The binder covers a surface made mostly of loops and strand segments on a bacterial target, a putative ATP-dependent zinc protease domain-containing protein. A proline and several aromatic and aliphatic side chains form a nonpolar patch there, bordered by an acidic loop. All structures and binding effects described here are computed, and none of the binders has been made or tested.

Target sequence: MNPDQRPQIGWREWLALPDLGVPAIKAKIDTGARSSALHTHDYQIVERGGLPFVVFRLHPFTDDPSIEVIREEPVTEFRVVRDSGGHAERRPFIRTRVLLGTHEWNIDLNLTNRERMTFRMLLGREAMNRRFRVVPDGSYLLSPQQIGVAR

Starting minibinder, 64 residues: DREEDERLRRIMAGFARQFQALLAKARANDDGNEAEIDRDMAEFKKDYRDYLKAFQEYEERKAQ

Predicted complex (target, then binder):
Amino acid sequence: MNPDQRPQIGWREWLALPDLGVPAIKAKIDTGARSSALHTHDYQIVERGGLPFVVFRLHPFTDDPSIEVIREEPVTEFRVVRDSGGHAERRPFIRTRVLLGTHEWNIDLNLTNRERMTFRMLLGREAMNRRFRVVPDGSYLLSPQQIGVAR
Amino acid sequence: DREEDERLRRIMAGFARQFQALLAKARANDDGNEAEIDRDMAEFKKDYRDYLKAFQEYEERKAQ
């Protein structure tokens, strides 16, 4: 694809995480982050046959915490991630499919217990990997391919 | 299991599309449709909660 013809993505978009059972989650498009993150309510590491799994709870709709997604997923790696305050945290990563507009691909996604943040999900540079051009004053440019999205 | 996986994926894609349509309706709405959009969103969330229960049951069964 010609780099100048890559689809434009806003600074925030609605995504789906279909293999996690999440049809909609609002994500910040975060060019300042190397890895993508999912801000969970909580998580714990469990072992299945000697392999690490993560069990986590997620509230994808900030205005309706009665919608609670509970998942157990294989941990693909543990990696140290630094937040914007400089704090280092060893986080579990999972690999999962993302849908954004007509685009579908797999991303690596770390988990952290930060559901109090404005966004439940951040889409980082690794996930964007030459797929999009970010428009910093645009919102919902791909997720509303069929619609103009408010809020 | 392959057929069930495909069915569940189609259902999740349907929920994603339905949500996008609701957002479009809300953005385009004049003040006259607010109650209808609220009812449609409540119905979406109810149907999604029911799906979440079924999805988790399927995933638990598949892990056995």

On the binder's first helix, Met12, Phe15 and Ala16 gather around target Pro23, while Phe19 and Leu23 rest against target Trp14. On its second helix, Phe44 and Tyr48 also meet that proline, and Lys45 and Arg49 pair with target Asp63 and Asp64. Each design is built from and compared with the best one so far, called the reference, which at first is this starting sequence.

Replacing Arg27 with Ala and Gln56 with Phe is predicted to destabilize the complex strongly. In the reference, binder Arg27 has no steady contact, whereas Gln56 hydrogen-bonds to the backbone of target Ile70. A phenyl ring cannot make that bond, but the variant has no reliable pose, so the cause is uncertain.

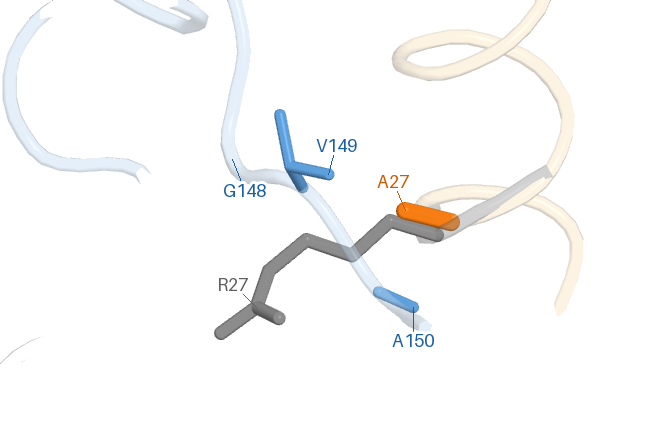
Arg27 to Ala, overlaid on the reference pose near target Gly148, Val149 and Ala150, with the old side chain gray, the new one orange and target residues blue. Here and below, any dashes link polar atoms that lie close in one sampled model; some don't hold up in repeat predictions, and the text doesn't count them.

Ala16 to Val with Lys45 to Trp also brings a large predicted destabilization. Tryptophan removes the charge that binder Lys45 offers target Asp63, and valine adds bulk beside target Pro23. The binder cannot be placed with confidence, leaving either explanation open.

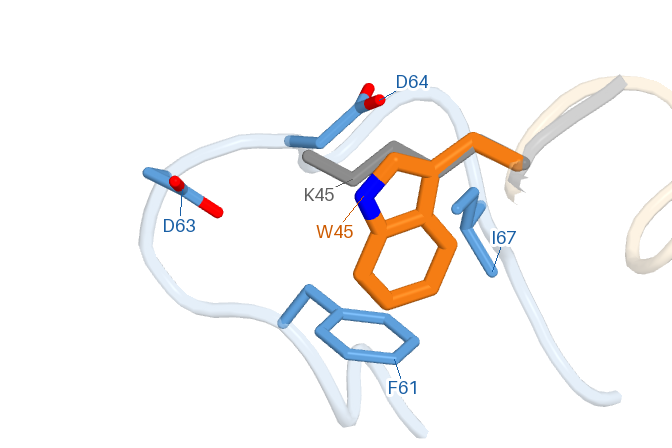
Lys45 to Trp, overlaid on the reference pose beside target Phe61, Asp63, Asp64 and Ile67.

Tyr48 to Phe and Gln56 to Ser together are predicted to destabilize the complex. Both original side chains hydrogen-bond to the target backbone, at Gly21 and Ile70 respectively. The new pose is uncertain, but phenylalanine lacks the necessary hydroxyl and serine may be too short to reach.

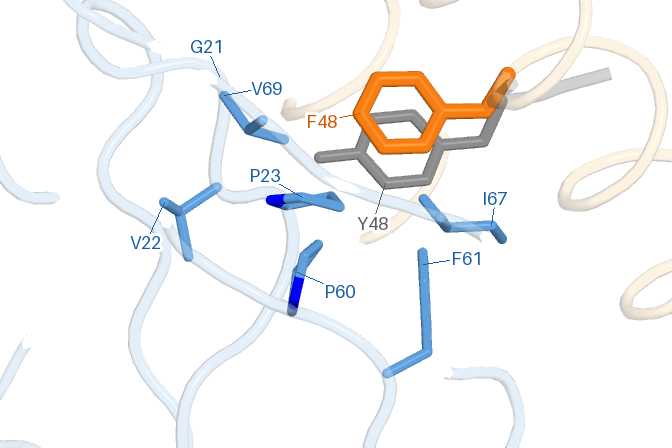
Tyr48 to Phe, with target Gly21, Pro23, Phe61 and Ile67.

With Leu23 to Met and Leu52 to Lys, the predicted complex is much less stable. The two leucines originally cover target Trp14 and Val69. Putting a charge against the nonpolar valine could be costly, although there is no dependable pose to confirm this.

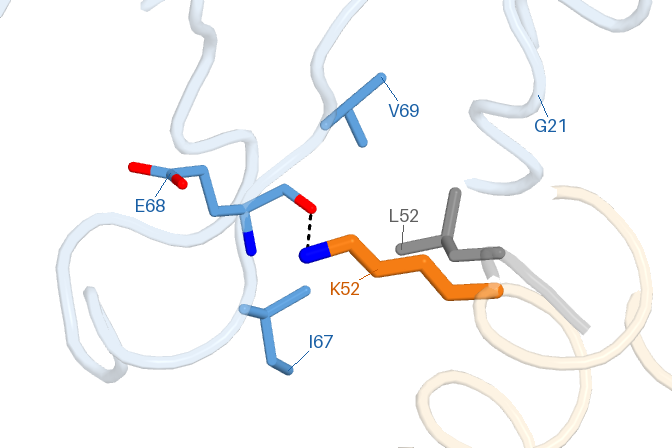
Leu52 to Lys, near target Ile67, Glu68 and Val69.

Pairing Lys45 to Leu with Gln56 to Arg is predicted to destabilize the complex. Leucine cannot keep the salt bridge to target Asp63, and arginine puts a longer, charged group where glutamine meets the backbone of target Ile70. Where the new side chains settle is unresolved.

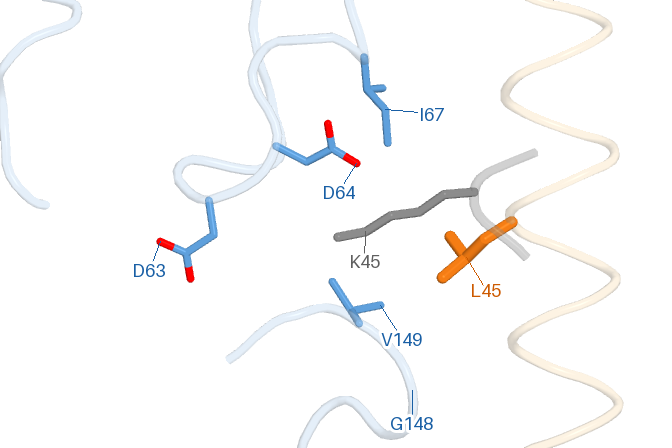
Lys45 to Leu, near target Asp63, Asp64 and Ile67.

Lys45 to Leu, this time with Leu52 to Met, is predicted to be strongly destabilizing. The same charge is removed, and a more flexible chain replaces the leucine on target Val69. Without a trustworthy pose, the contacts cannot explain the larger penalty.

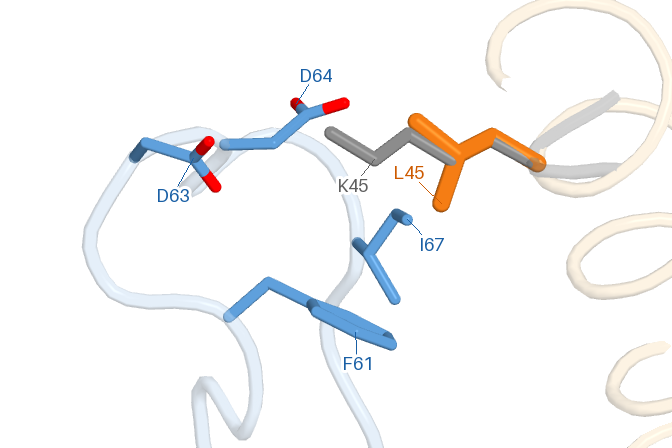
Lys45 to Leu, overlaid on the reference pose with target Phe61, Asp63, Asp64 and Ile67.

The design carrying Ala16 to Tyr and Tyr48 to Asn is predicted to destabilize the complex greatly. It introduces a large ring beside target Pro23 and removes the one that spans target Pro23, Phe61 and Ile67. Crowding and lost packing are both plausible, though the binder's placement is in doubt.

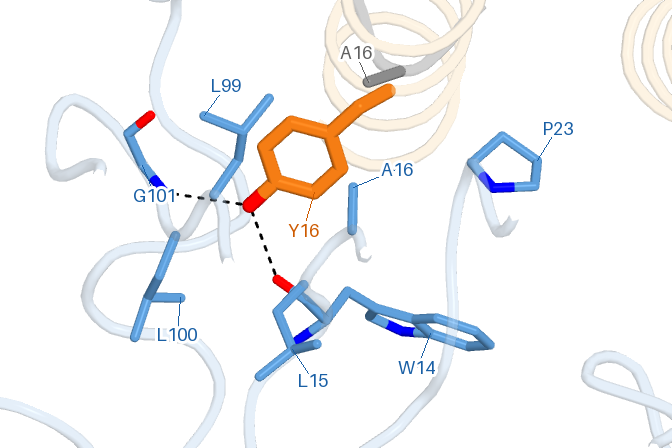
Binder Ala16 to Tyr, among target Trp14, Ala16, Pro23 and Leu99.

Tyr48 to Asn with Glu59 to Gln likewise lowers predicted stability sharply. Asparagine is too small and polar to cover the tyrosine's nonpolar patch, and glutamine gives up the charge that pairs with target Arg71. This reasoning rests on the reference, since no convincing pose emerges for the variant.

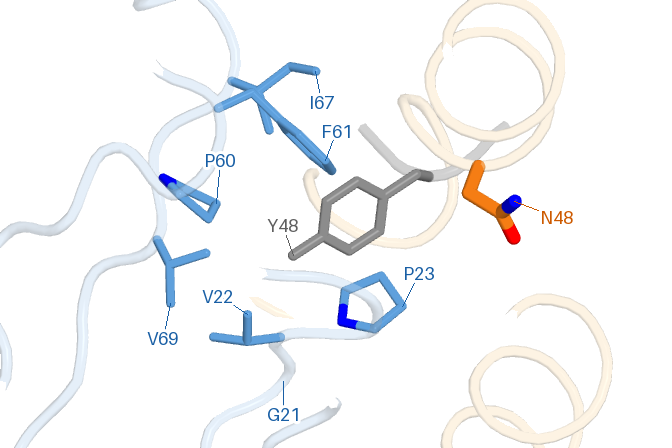
Tyr48 to Asn, with target Gly21, Pro23, Phe61 and Ile67.

Leu22 to Ile and Arg27 to Ala are predicted to stabilize the complex strongly, and this design becomes the reference. Neither original residue has a steady target contact. Ile22 still has none, and Ala27 only grazes target Gln146, although binder Phe44 gains contact with target Phe61. The local contacts explain little, so the benefit may lie in how the helices settle. Since Ala27 is acceptable here, suspicion for the first design's loss shifts toward Gln56 to Phe.

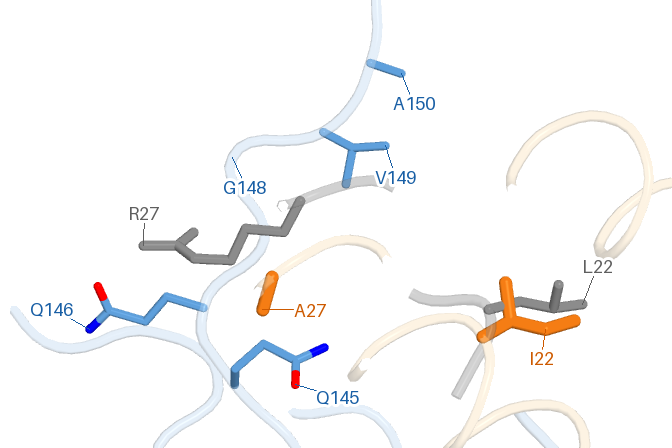
Arg27 to Ala and Leu22 to Ile, near target Gln145, Gln146 and Val149.

Phe19 to Val with Ala27 to Ser is predicted to destabilize the complex. Binder Phe19 reaches target Trp14, Ala24 and Phe61, but valine reaches only Ala24, and binder Ala16 loses target Pro23 as well. Ser27 merely brushes target Pro144, so the missing ring seems the likelier cause.

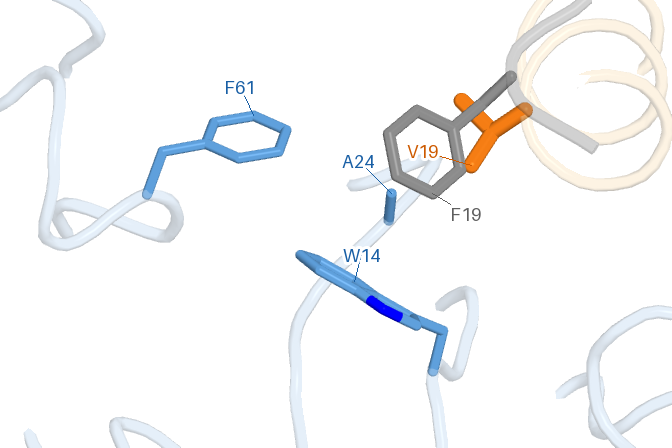
Phe19 to Val, with target Trp14, Ala24 and Phe61.

A large predicted destabilization follows Phe19 to Ile combined with Phe44 to Tyr. Isoleucine keeps only target Ala24, and Tyr44 loses the contact with target Phe61. The binder shifts, and its Glu34 pairs with target Arg12 and Lys26, but these salt bridges apparently cannot make up for the lost packing.

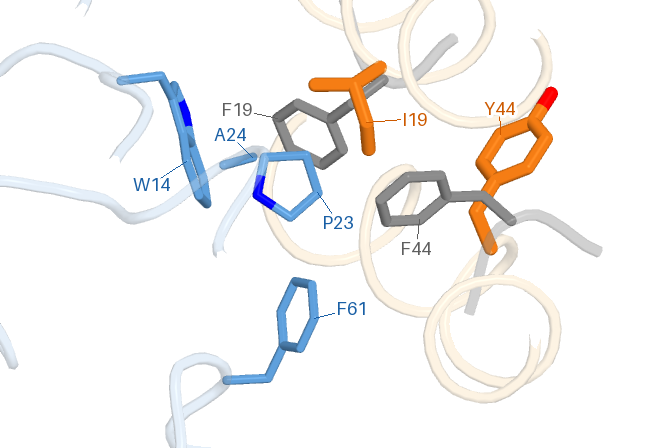
Phe19 to Ile and Phe44 to Tyr, with target Trp14, Pro23, Ala24 and Phe61.

Leu8 to Lys and Lys45 to Phe leave predicted stability about the same, and the reference stands. Binder position 8 loses a few faint contacts. Phe45 gives up the salt bridge to target Asp63 but lies against a broad patch including target Pro23, Phe61 and Val69. Packing may offset the lost charge pair, though the whole binder adopts a different pose.

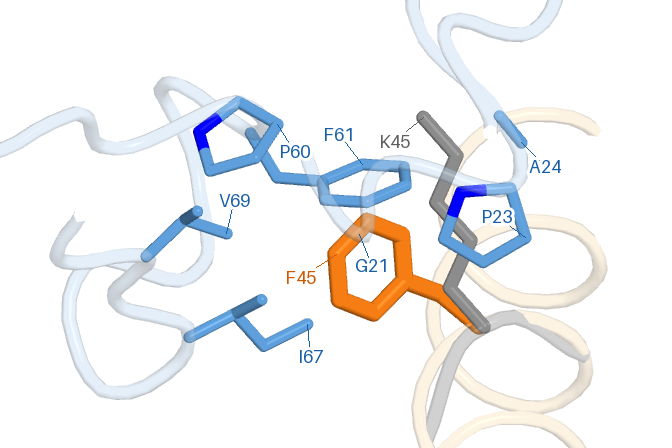
Lys45 to Phe, with the old binder overlaid on the new pose near target Pro23, Phe61, Ile67 and Val69.

Phe15 to Val with Leu23 to Lys is predicted to destabilize the complex substantially. Valine still touches target Pro23, while lysine keeps target Trp14 but loses Pro144. Elsewhere, binder Lys45 switches from target Asp63 to Asp64. A charge on the nonpolar Trp14 surface may be unfavorable, as may valine's low helix propensity.

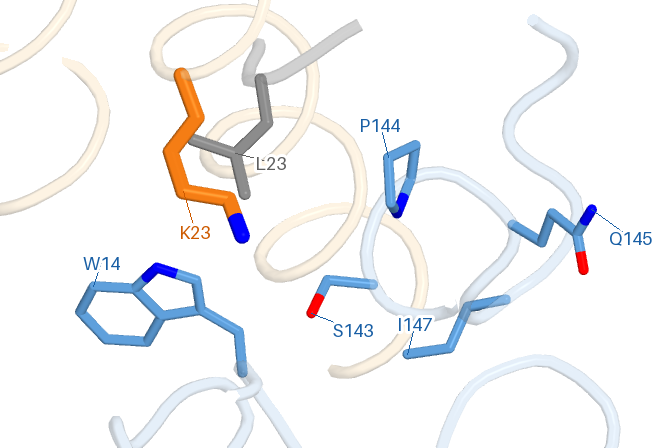
Leu23 to Lys, beside target Trp14, Ser143, Pro144 and Gln145.

Changing Arg49 to Val and Gln56 to Leu makes the predicted complex far less stable. Valine retains contact with target Ile67 but loses arginine's salt bridge to Asp64 and hydrogen bond to Ser66. Binder Gln56, which in this reference bonds to the backbone of target Glu68, gives way to a leucine with no steady partner. This edge of the site appears to need polar groups.

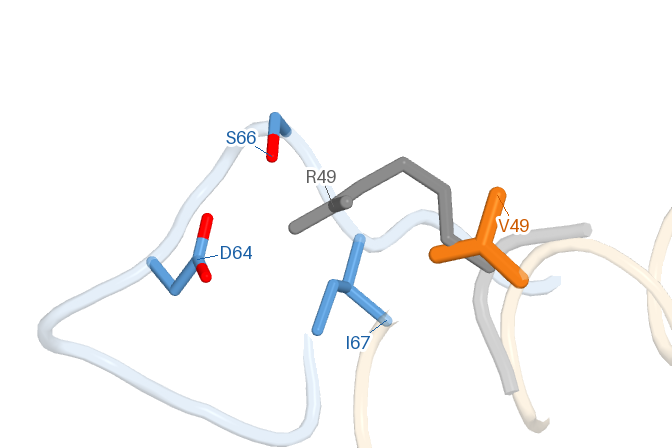
Arg49 to Val, with target Asp64, Ser66 and Ile67.

Phe19 to Met and Gln20 to Pro are predicted to destabilize the complex. Methionine, like valine and isoleucine, holds only target Ala24. Binder position 20 makes marginal contact before and after, but proline can distort a helix. That may contribute to the shifted pose, in which binder Ala16 leaves target Pro23.

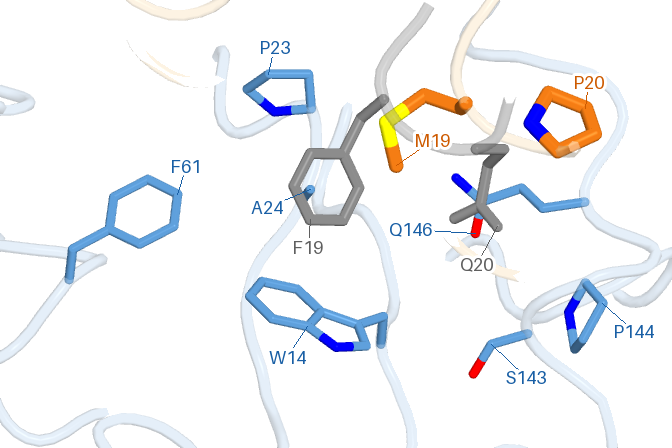
Phe19 to Met and Gln20 to Pro, near target Trp14, Ala24, Phe61 and Pro144.

Met12 to Phe with Ala16 to Ile is predicted to stabilize the complex, and both pass into the new reference. Phe12 touches the same four target residues as methionine. Binder Ile16 extends beyond target Pro23 to target Ala16 and Leu99, which suggests that it fills space alanine leaves empty. The pair comes out ahead even though binder Arg9 loses its salt bridge to target Asp19 and binder Phe19 loses target Phe61.

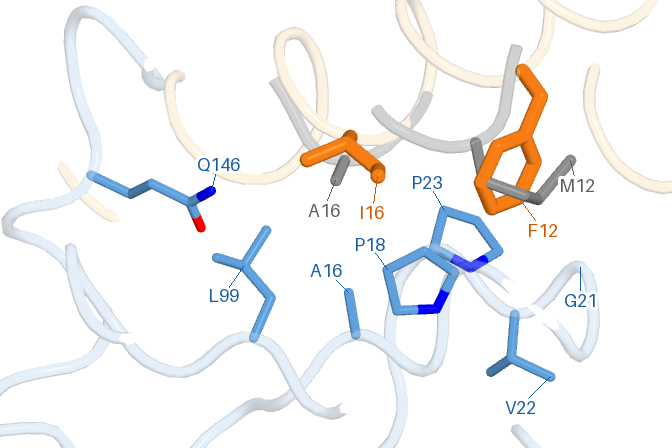
Binder Met12 to Phe and Ala16 to Ile, with target Ala16, Pro18, Pro23 and Leu99.

Gln20 to Arg and Lys45 to Leu make no appreciable difference to predicted stability, so neither is kept. Arg20 trades a hydrogen bond with target Gln146 for bonds to the backbone of target Gly101 and Gln145. Leu45 keeps target Phe61 but loses Asp63 and Ile67. The gains and losses may cancel.

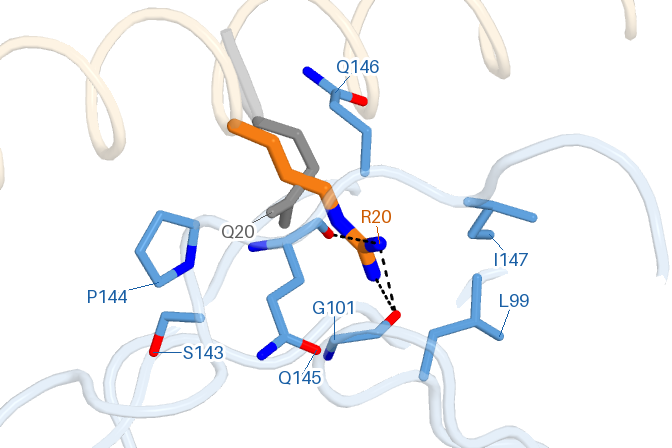
Gln20 to Arg, near target Gly101, Gln145 and Gln146.

Returning Phe12 to Met while changing Phe15 to Leu is predicted to stabilize the complex, making this design the reference. Met12 keeps target Pro18, Gly21 and Pro23, and Leu15 stays on that last proline. Elsewhere, binder Leu23 gains target Gln145 and Val149, and binder Lys45 adds a salt bridge to target Asp64. Less bulk around the proline may let the binder seat better, though neither replacement is tested alone.

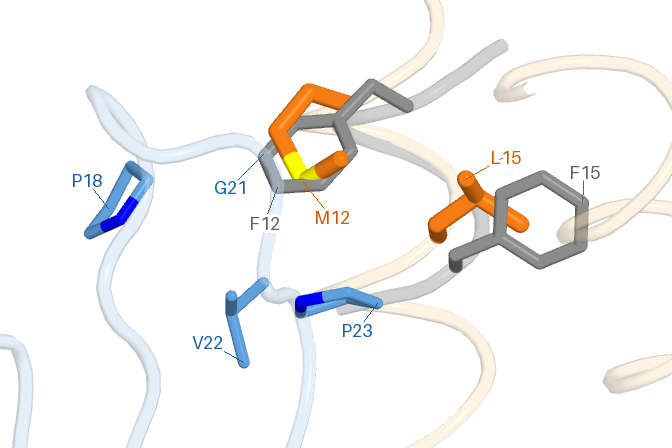
Phe12 to Met and Phe15 to Leu, with target Pro18, Gly21, Val22 and Pro23.

Arg49 to Leu with Leu52 to Tyr is predicted to destabilize the complex severely. Tyrosine keeps target Val69 and adds a hydrogen bond to the backbone of target Ile70. Leu49, like valine before it, holds target Ile67 but loses Asp64 and Ser66. The repeated pattern points to arginine's polar contacts as important.

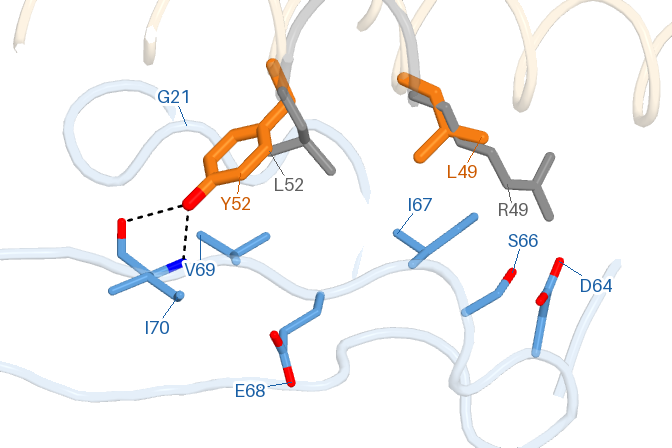
Leu52 to Tyr and Arg49 to Leu, with target Asp64, Ser66, Val69 and Ile70.

The best design overall carries Phe15 to Leu, Ala16 to Ile, Leu22 to Ile and Arg27 to Ala. Its interface is modelled with confidence, and its complex is predicted to be far more stable than the starting one.

Final sequence: DREEDERLRRIMAGLIRQFQAILAKAAANDDGNEAEIDRDMAEFKKDYRDYLKAFQEYEERKAQ

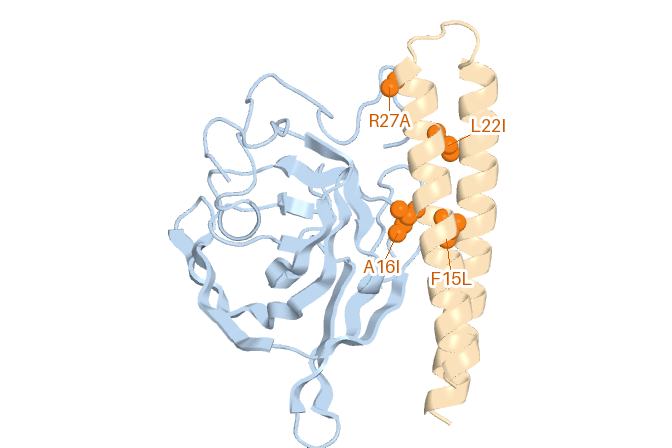
The whole final complex, with the target pale blue, the binder pale orange and the side chains that differ from the start as orange spheres.

Because replacements come in pairs, the preferences of single positions are inferences. On the binder's first helix, the predictions favor medium-sized nonpolar side chains around target Pro23, namely Met12, Leu15 and Ile16. They also favor an aromatic Phe19 and a nonpolar Leu23 against target Trp14, with binder Ile22 and a small Ala27 meeting target Val149 and Pro144.

On the second helix, the predictions favor Phe44 and Tyr48 over target Pro23 and Phe61, with the tyrosine also bonding to the backbone of target Gly21. Binder Leu52 suits target Val69, and binder Arg49 supplies the reach and charge for target Asp64 and Ser66. Binder position 45 is more permissive, accepting a nonpolar residue in some pairings. The changes to avoid are removing the rings at binder positions 19 and 48, making 49 or 56 nonpolar, putting lysine at 23 or 52, and placing proline within the first helix.